Designing a nanobody against a Paenibacillus DUF5659 domain-containing protein

How does a binder grip a surface that is part greasy and part charged? This largely helical site on a DUF5659 domain-containing protein from Paenibacillus sets leucines and a tyrosine among polar and charged side chains, which need new partners if they lose their water.

Target: MFSENEFYYCYSMKLFKFLRMDRNISFICSGLHEKSMQKFWQFKRTEDLNKALLDFSQRHYESNKQ

Starting nanobody: QVQLVESGGGLVQPGGSLRLSCAASGFTISRYLMGWFRQDPGKEREFVAALLNSSSTTAYADSVKGRFTISRDNAKNTLYLQMNNPKPEDTAVYYCAREKPGAVSVDPDDYDYWGQGTQVTVSS

This is the structural model for those sequences.
């Protein structure tokens, strides 16, 4: 049985571009969230993905401090 | 319920070392992204280090890379911050925190449980 911890659902276009363009991480599929109708991209949670997510958060956080 | 208790703070000399501990209860730390933050008086909490749940993936603030190490002991349900070669600029209250489920972030606003903090003072 799959759990939410096996997948990551990206709803941010900025984050999606970073994952694909900067880190060359491919998504599984994309769609619209049934309730919110927001576009999302589904990724498998890999070590590469988790590191990329932390790097993105750190870059964004450090930028906002300045 | 969920509780985080930091310990191990105190006075340390520059070039020395200090190990902070964060004992967790009410949840299993290996299932969550855990982080260390610090706060100077009058300033916002600052990211120090993070350790992802069941992986070896870590992140560090640039100011502490190569000097501080985050780790955990799953048997003791305890998170650690090893502080080597501390500098006066590292003086702060250090906090252990648990990230909100599903997030992967270094932003303190994405953490929902916090310890009470432990003071670290690096003498000049």
């Amino acid at each position: 049985m799959f759990s939410e911890n096996e997948f990551y659902y990206c709803y941010s276009m900025k984050l999606f571009k970073f994952l694909r363009m900067d880190r060359n991480i491919s998504f599984i599929c994309s769609g619209l969230h049934e309730k919110s109708m927001q576009k999302f991209w589904q990724f498998k949670r890999t070590e590469d993905l988790n590191k990329a997510l932390l790097d993105f958060s750190q870059r964004h956080y450090e930028s906002n401090k300045q | 319920q969920v509780q985080l208790v930091e310990s191990g703070g105190g006075l340390v000399q520059p070039g020395g070392s200090l190990r902070l501990s964060c004992a967790a209860s009410g949840f299993t730390i290996s299932r969550y992204l855990m982080g260390w933050f610090r706060q100077d008086p009058g300033k916002e909490r600052e990211f120090v280090a993070a350790l992802l749940n069941s992986s070896s993936t870590t992140a560090y603030a640039d100011s502490v890379k190569g000097r501080f190490t985050i780790s955990r002991d799953n048997a003791k349900n305890t998170l650690y911050l090893q502080m080597n070669n501390p500098k006066p600029e590292d003086t702060a209250v250090y906090y252990c925190a648990r990230e909100k489920p599903g997030a992967v972030s270094v932003d303190p606003d994405d953490y929902d449980y916090w310890g009470q903090g432990t003071q670290v003072t690096v003498s000049s």

All structures and binding effects here are computed, and experiments might show otherwise. Residues are numbered sequentially along each chain, without an antibody scheme. Every change is made in the nanobody, and each mutant is built on and compared with the best design so far, called the reference.

1. Gly102 in CDR3 makes a backbone hydrogen bond to target Arg45. Is Gly102Leu a stronger binder or a weaker one? Neither, by prediction, so it is set aside. Leucine keeps the bond and reaches target Asn5, a loop contact that apparently adds little here.

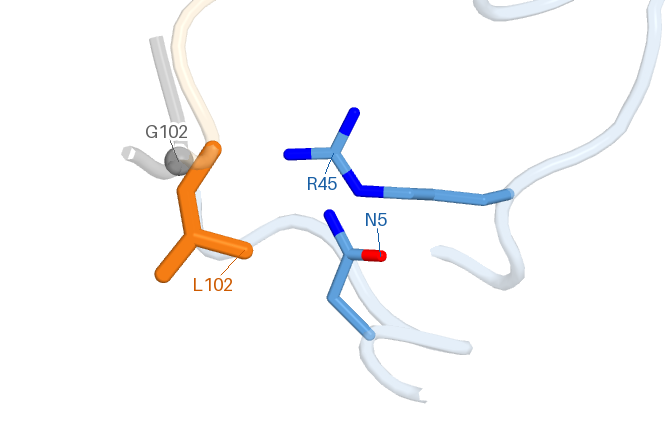
Gly102Leu with target Asn5 and Arg45, showing the old residue in gray, the new in orange and the target's in blue. Dashes in these pictures mark polar contacts in a single prediction; the discussion ignores those that don't recur across predictions.

2. Ser56 in CDR2 grazes target Glu47, and Ser105 in CDR3 hydrogen-bonds to target Ser57. Should Ser56Arg + Ser105Ala bind worse than the reference? Yes, it is predicted to. The mutant cannot be placed reliably on the target. Either the missing hydroxyl at 105 or arginine's bulk could be responsible.

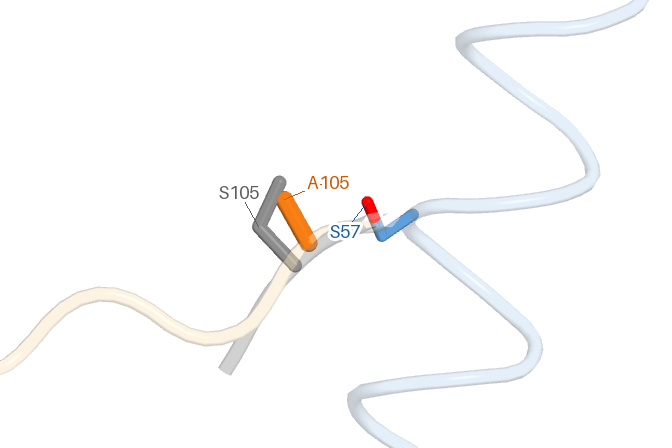
Ser105Ala, overlaid on the reference's pose, with target Ser57.

3. Lys100 in CDR3 has no lasting contact with the target. How would affinity compare with only Lys100Arg changed? Predicted affinity is comparable. Arginine keeps the positive charge and likewise finds no partner.

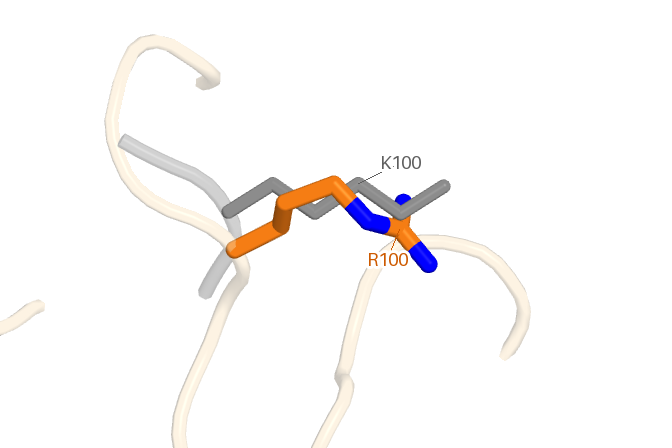
Lys100Arg, with no target residue near enough to draw.

4. Leu52 in CDR2 rests against target Asn50, while Ser105 bonds to target Ser57. Is Leu52Ile + Ser105His an upgrade? No, a predicted downgrade, with uncertain contacts. Histidine may be too large for serine's place beside the helix, though isoleucine's branching could also matter.

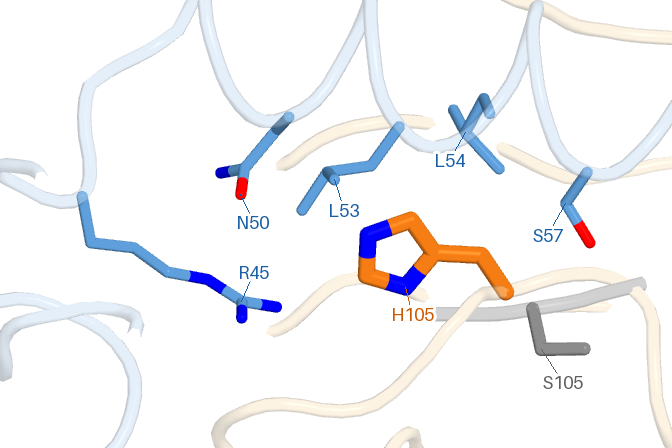
Ser105His with target Arg45, Asn50, Leu53, Leu54 and Ser57.

5. Ala59 in CDR2 touches target Leu54, and Ser105 bonds to target Ser57. Is Ala59Leu + Ser105Asp stronger or weaker? Weaker, by prediction, and its placement is unclear. Leucine may crowd the helix, or aspartate may bury a charge. Three different replacements now hint that 105 suits a small, neutral, polar residue, but each came with another change.

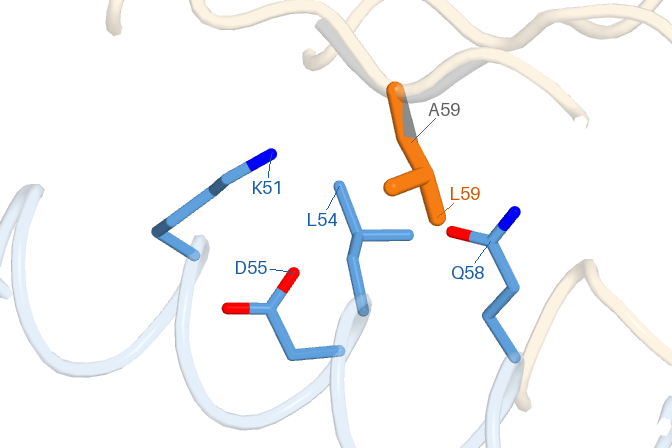
Ala59Leu, overlaid on the reference's pose, with target Lys51, Leu54, Asp55 and Gln58.

6. Asp107 in CDR3 lies against target Tyr61. Should Asp107Thr bind worse? No, about the same is expected. Threonine also meets the tyrosine, suggesting that this contact needs no negative charge.

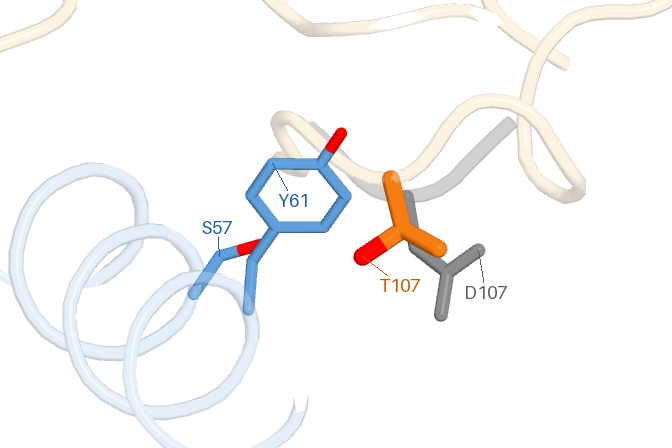
Asp107Thr with target Ser57 and Tyr61.

7. Leu52 touches target Asn50. Val106 in CDR3 nestles among target Ser57, Gln58 and Tyr61, with a backbone hydrogen bond to that serine. What would Leu52Ile + Val106Ala do to affinity? Predicted affinity falls, and no dependable arrangement emerges. Alanine may leave valine's space underfilled, but Leu52Ile has now appeared in two poorer mutants and remains a suspect.

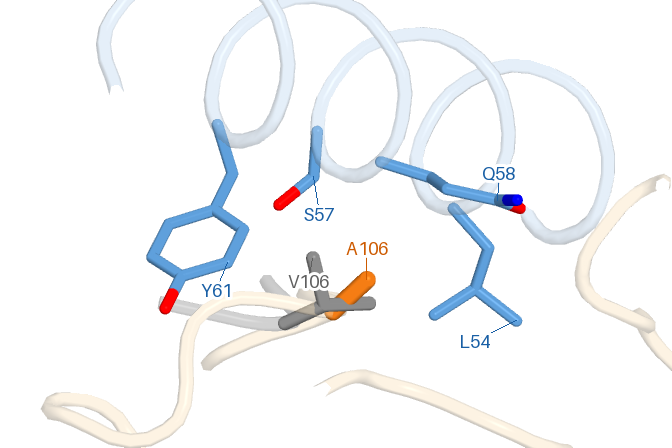
Val106Ala with target Leu54, Ser57, Gln58 and Tyr61.

8. Ala59 meets target Leu54, and Val106 sits against target Ser57, Gln58 and Tyr61. Is Ala59Val + Val106Gln an upgrade? No, a computed downgrade, again without trustworthy contacts. Both positions may prefer their original compact, nonpolar shapes, although paired changes cannot show which matters more.

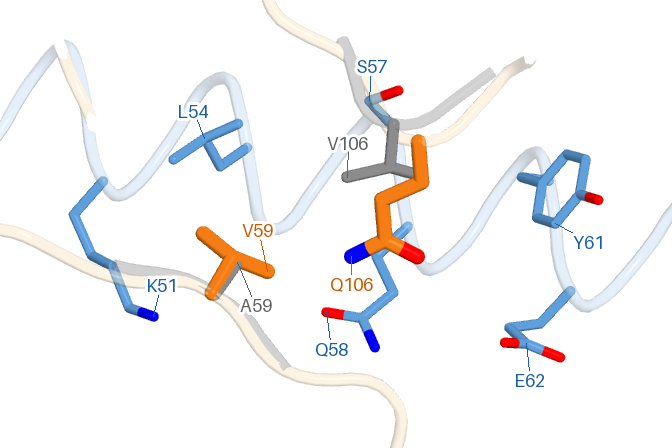
Ala59Val + Val106Gln, overlaid on the reference's pose, with target residues including Leu54, Ser57, Gln58 and Tyr61.

9. Leu33 in CDR1 touches target Leu54, and Asp107 touches target Tyr61. Does Leu33Val + Asp107Glu strengthen or weaken binding? Neither, as modelled. Glutamate keeps the tyrosine contact, while the shorter valine loses the leucine. Elsewhere, nanobody Val104 gains target Asn50 and nanobody Pro108 leaves the tyrosine, so small gains and losses may cancel.

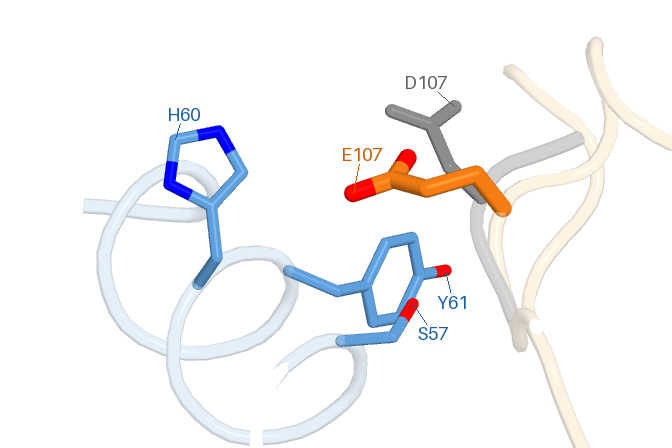
Asp107Glu with target Ser57, His60 and Tyr61.

10. Ser54 in CDR2 has no regular partner on the target. Should Ser54Gly bind worse? No, it is predicted to match the reference. Glycine has no partner either, and the hydroxyl seems dispensable.

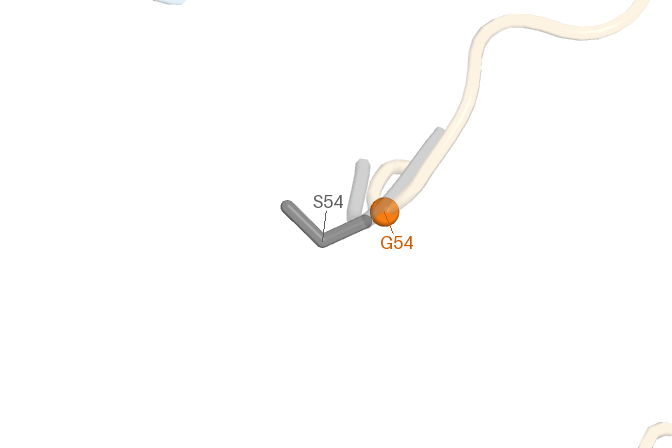
Ser54Gly, with no target residue near enough to draw.

11. Pro108 in CDR3 leans on target Tyr61. How would affinity compare with Pro108Tyr alone? It is computed to be roughly unchanged. The new ring does not settle on the target, while nanobody Ser54 gains a hydrogen bond to target Glu47, perhaps compensating.

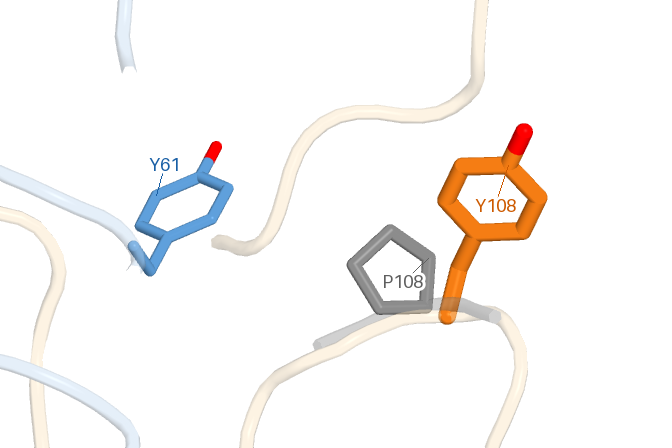
Pro108Tyr with target Tyr61.

12. Leu52 rests against target Asn50. Is Leu52Gly an upgrade? More of a predicted sidegrade, so the starting design remains the reference. The contact disappears, but nanobody Val104 picks up that asparagine and nanobody Ser54 hydrogen-bonds to target Glu47. Leucine thus seems dispensable, which shifts suspicion in mutants 4 and 7 toward Ser105His and Val106Ala without clearing isoleucine.

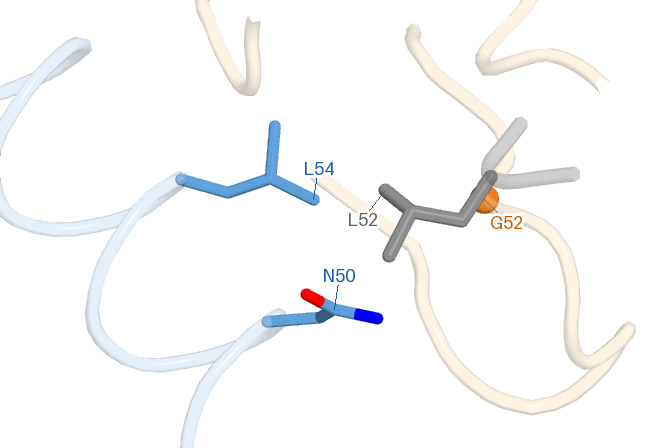
Leu52Gly with target Asn50 and Leu54.

13. In CDR2, Asn53 has no lasting target contact, while Thr57 hydrogen-bonds to target Glu47 and touches target Lys51. Is Asn53Lys + Thr57Tyr stronger or weaker? Stronger, by prediction, and it becomes the reference. Lys53 forms a salt bridge with target Glu4. Tyr57 gives up threonine's bond but lies across target Lys51, Leu54 and Asp55, hydrogen-bonding to the aspartate. Nanobody Leu52 also gains target Lys51, and nanobody Val104 gains target Asn50. Tyrosine plausibly suits this mixed patch by offering both a broad ring and a hydroxyl, but its share cannot be separated from lysine's.

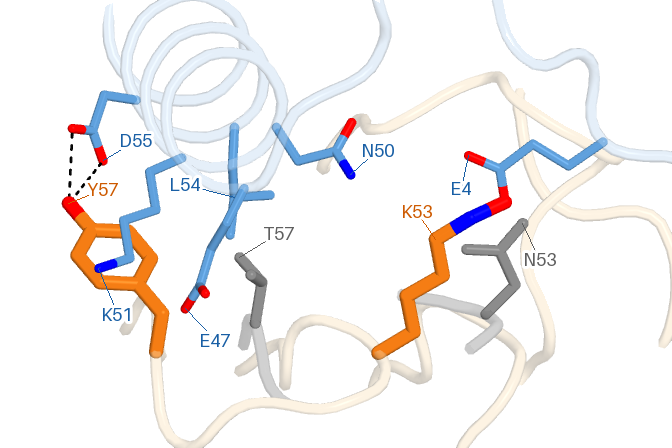
Asn53Lys + Thr57Tyr with target Glu4, Glu47, Asn50, Lys51, Leu54 and Asp55.

14. Gly102 still makes its backbone bond to target Arg45. Should Gly102Leu bind worse than this reference? No, it is expected to bind better, and it is carried forward. Leucine keeps the bond and now rests against target Glu4, Asn5 and Arg45. Nanobody Phe47 trades contact with target Gln58 for a backbone hydrogen bond to target Tyr61, which nanobody Pro108 leaves. Nanobody Ser55 bonds to target Glu47, and nanobody Ala59 reaches target Gln58. The same change was neutral in mutant 1, so the CDR2 changes may have seated the nanobody where leucine can cover more of the target's loops.

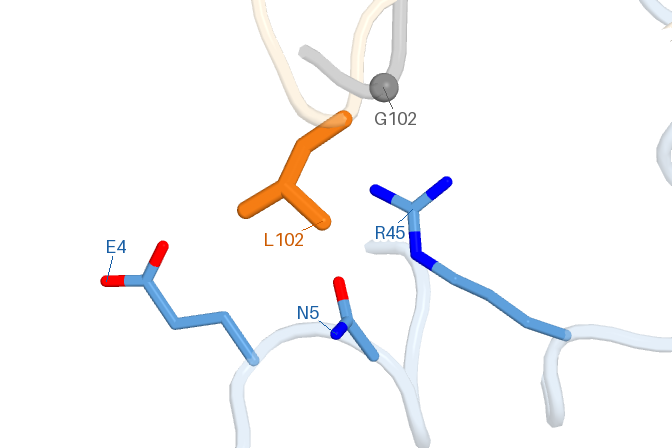
Gly102Leu with target Glu4, Asn5 and Arg45.

15. Asp107 now only brushes target Ser57. How would affinity compare with Asp107Trp? Predicted affinity is higher, making this the reference. Tryptophan lies against target Tyr61, and its large aromatic surface probably covers more than threonine or glutamate could, though those were tried on the starting design. Nanobody Ser105 loses its hydrogen bond to target Ser57, so that bond appears inessential here.

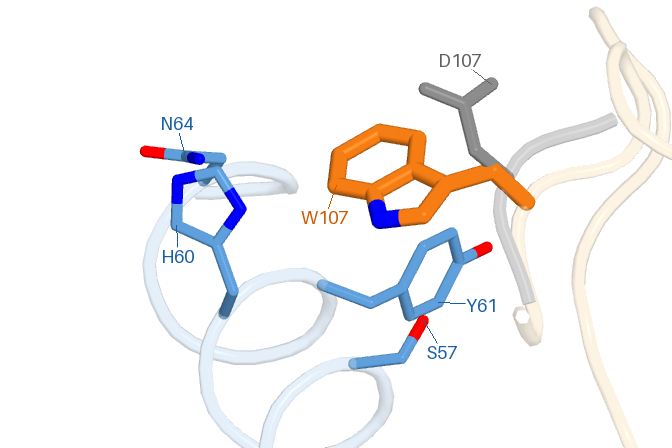
Asp107Trp with target Ser57, His60, Tyr61 and Asn64.

16. Pro108 no longer holds a target contact. Is Pro108Arg an upgrade? No, a modelled sidegrade, and it is not kept. Arginine finds no partner, and a salt bridge between nanobody Glu46 and target Lys65 is lost at no evident cost.

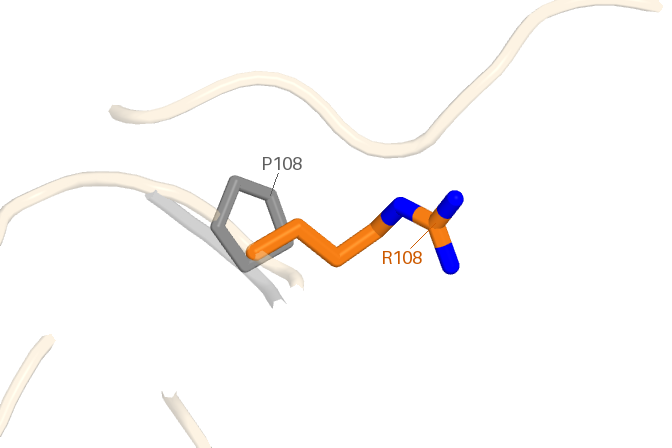
Pro108Arg, with no target residue near enough to draw.

17. Ser30 in CDR1 makes no sustained target contact. Is Ser30Asn stronger or weaker? Neither; predicted binding is equivalent, and the reference stands. Asparagine also stays unengaged, probably explaining the indifference.

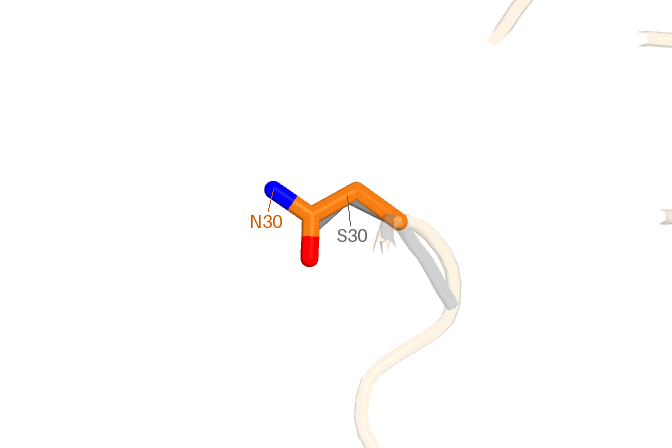
Ser30Asn, with no target residue near enough to draw.

The best design is mutant 15, carrying Asn53Lys + Thr57Tyr + Gly102Leu + Asp107Trp. It is predicted to bind far better than the start, with moderate confidence in its modelled interface.

Final nanobody: QVQLVESGGGLVQPGGSLRLSCAASGFTISRYLMGWFRQDPGKEREFVAALLKSSSYTAYADSVKGRFTISRDNAKNTLYLQMNNPKPEDTAVYYCAREKPLAVSVWPDDYDYWGQGTQVTVSS

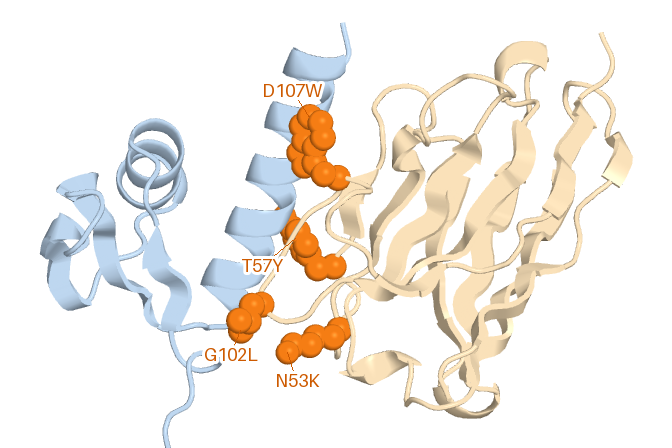
The final complex, with the target pale blue, the nanobody pale orange and side chains differing from the start as orange spheres.

What does this target want from a binder? The predictions favor broad side chains around a compact center. On the nanobody, that means tyrosine at 57 across target Lys51, Leu54 and Asp55, and tryptophan at 107 against target Tyr61. Leucine at 102, against target Asn5 and Arg45, helps once the CDR2 changes are present. Lysine at 53 arrives with the tyrosine, but its salt bridge is absent from the final model and its own value is uncertain.

In the center, nanobody Ala59, Val104 and Val106 supply compact nonpolar surfaces along the target helix from Asn50 to Tyr61, supported by backbone hydrogen bonds from CDR3 and the framework. The predictions favor keeping these and the small Ser105. Replacing 59, 105 or 106 is best avoided, since every mutant that does so fares worse, though always alongside a second change. The swaps tried at nanobody positions 30, 54, 100 and 108, where the new residue has no lasting target contact, bring no predicted gain.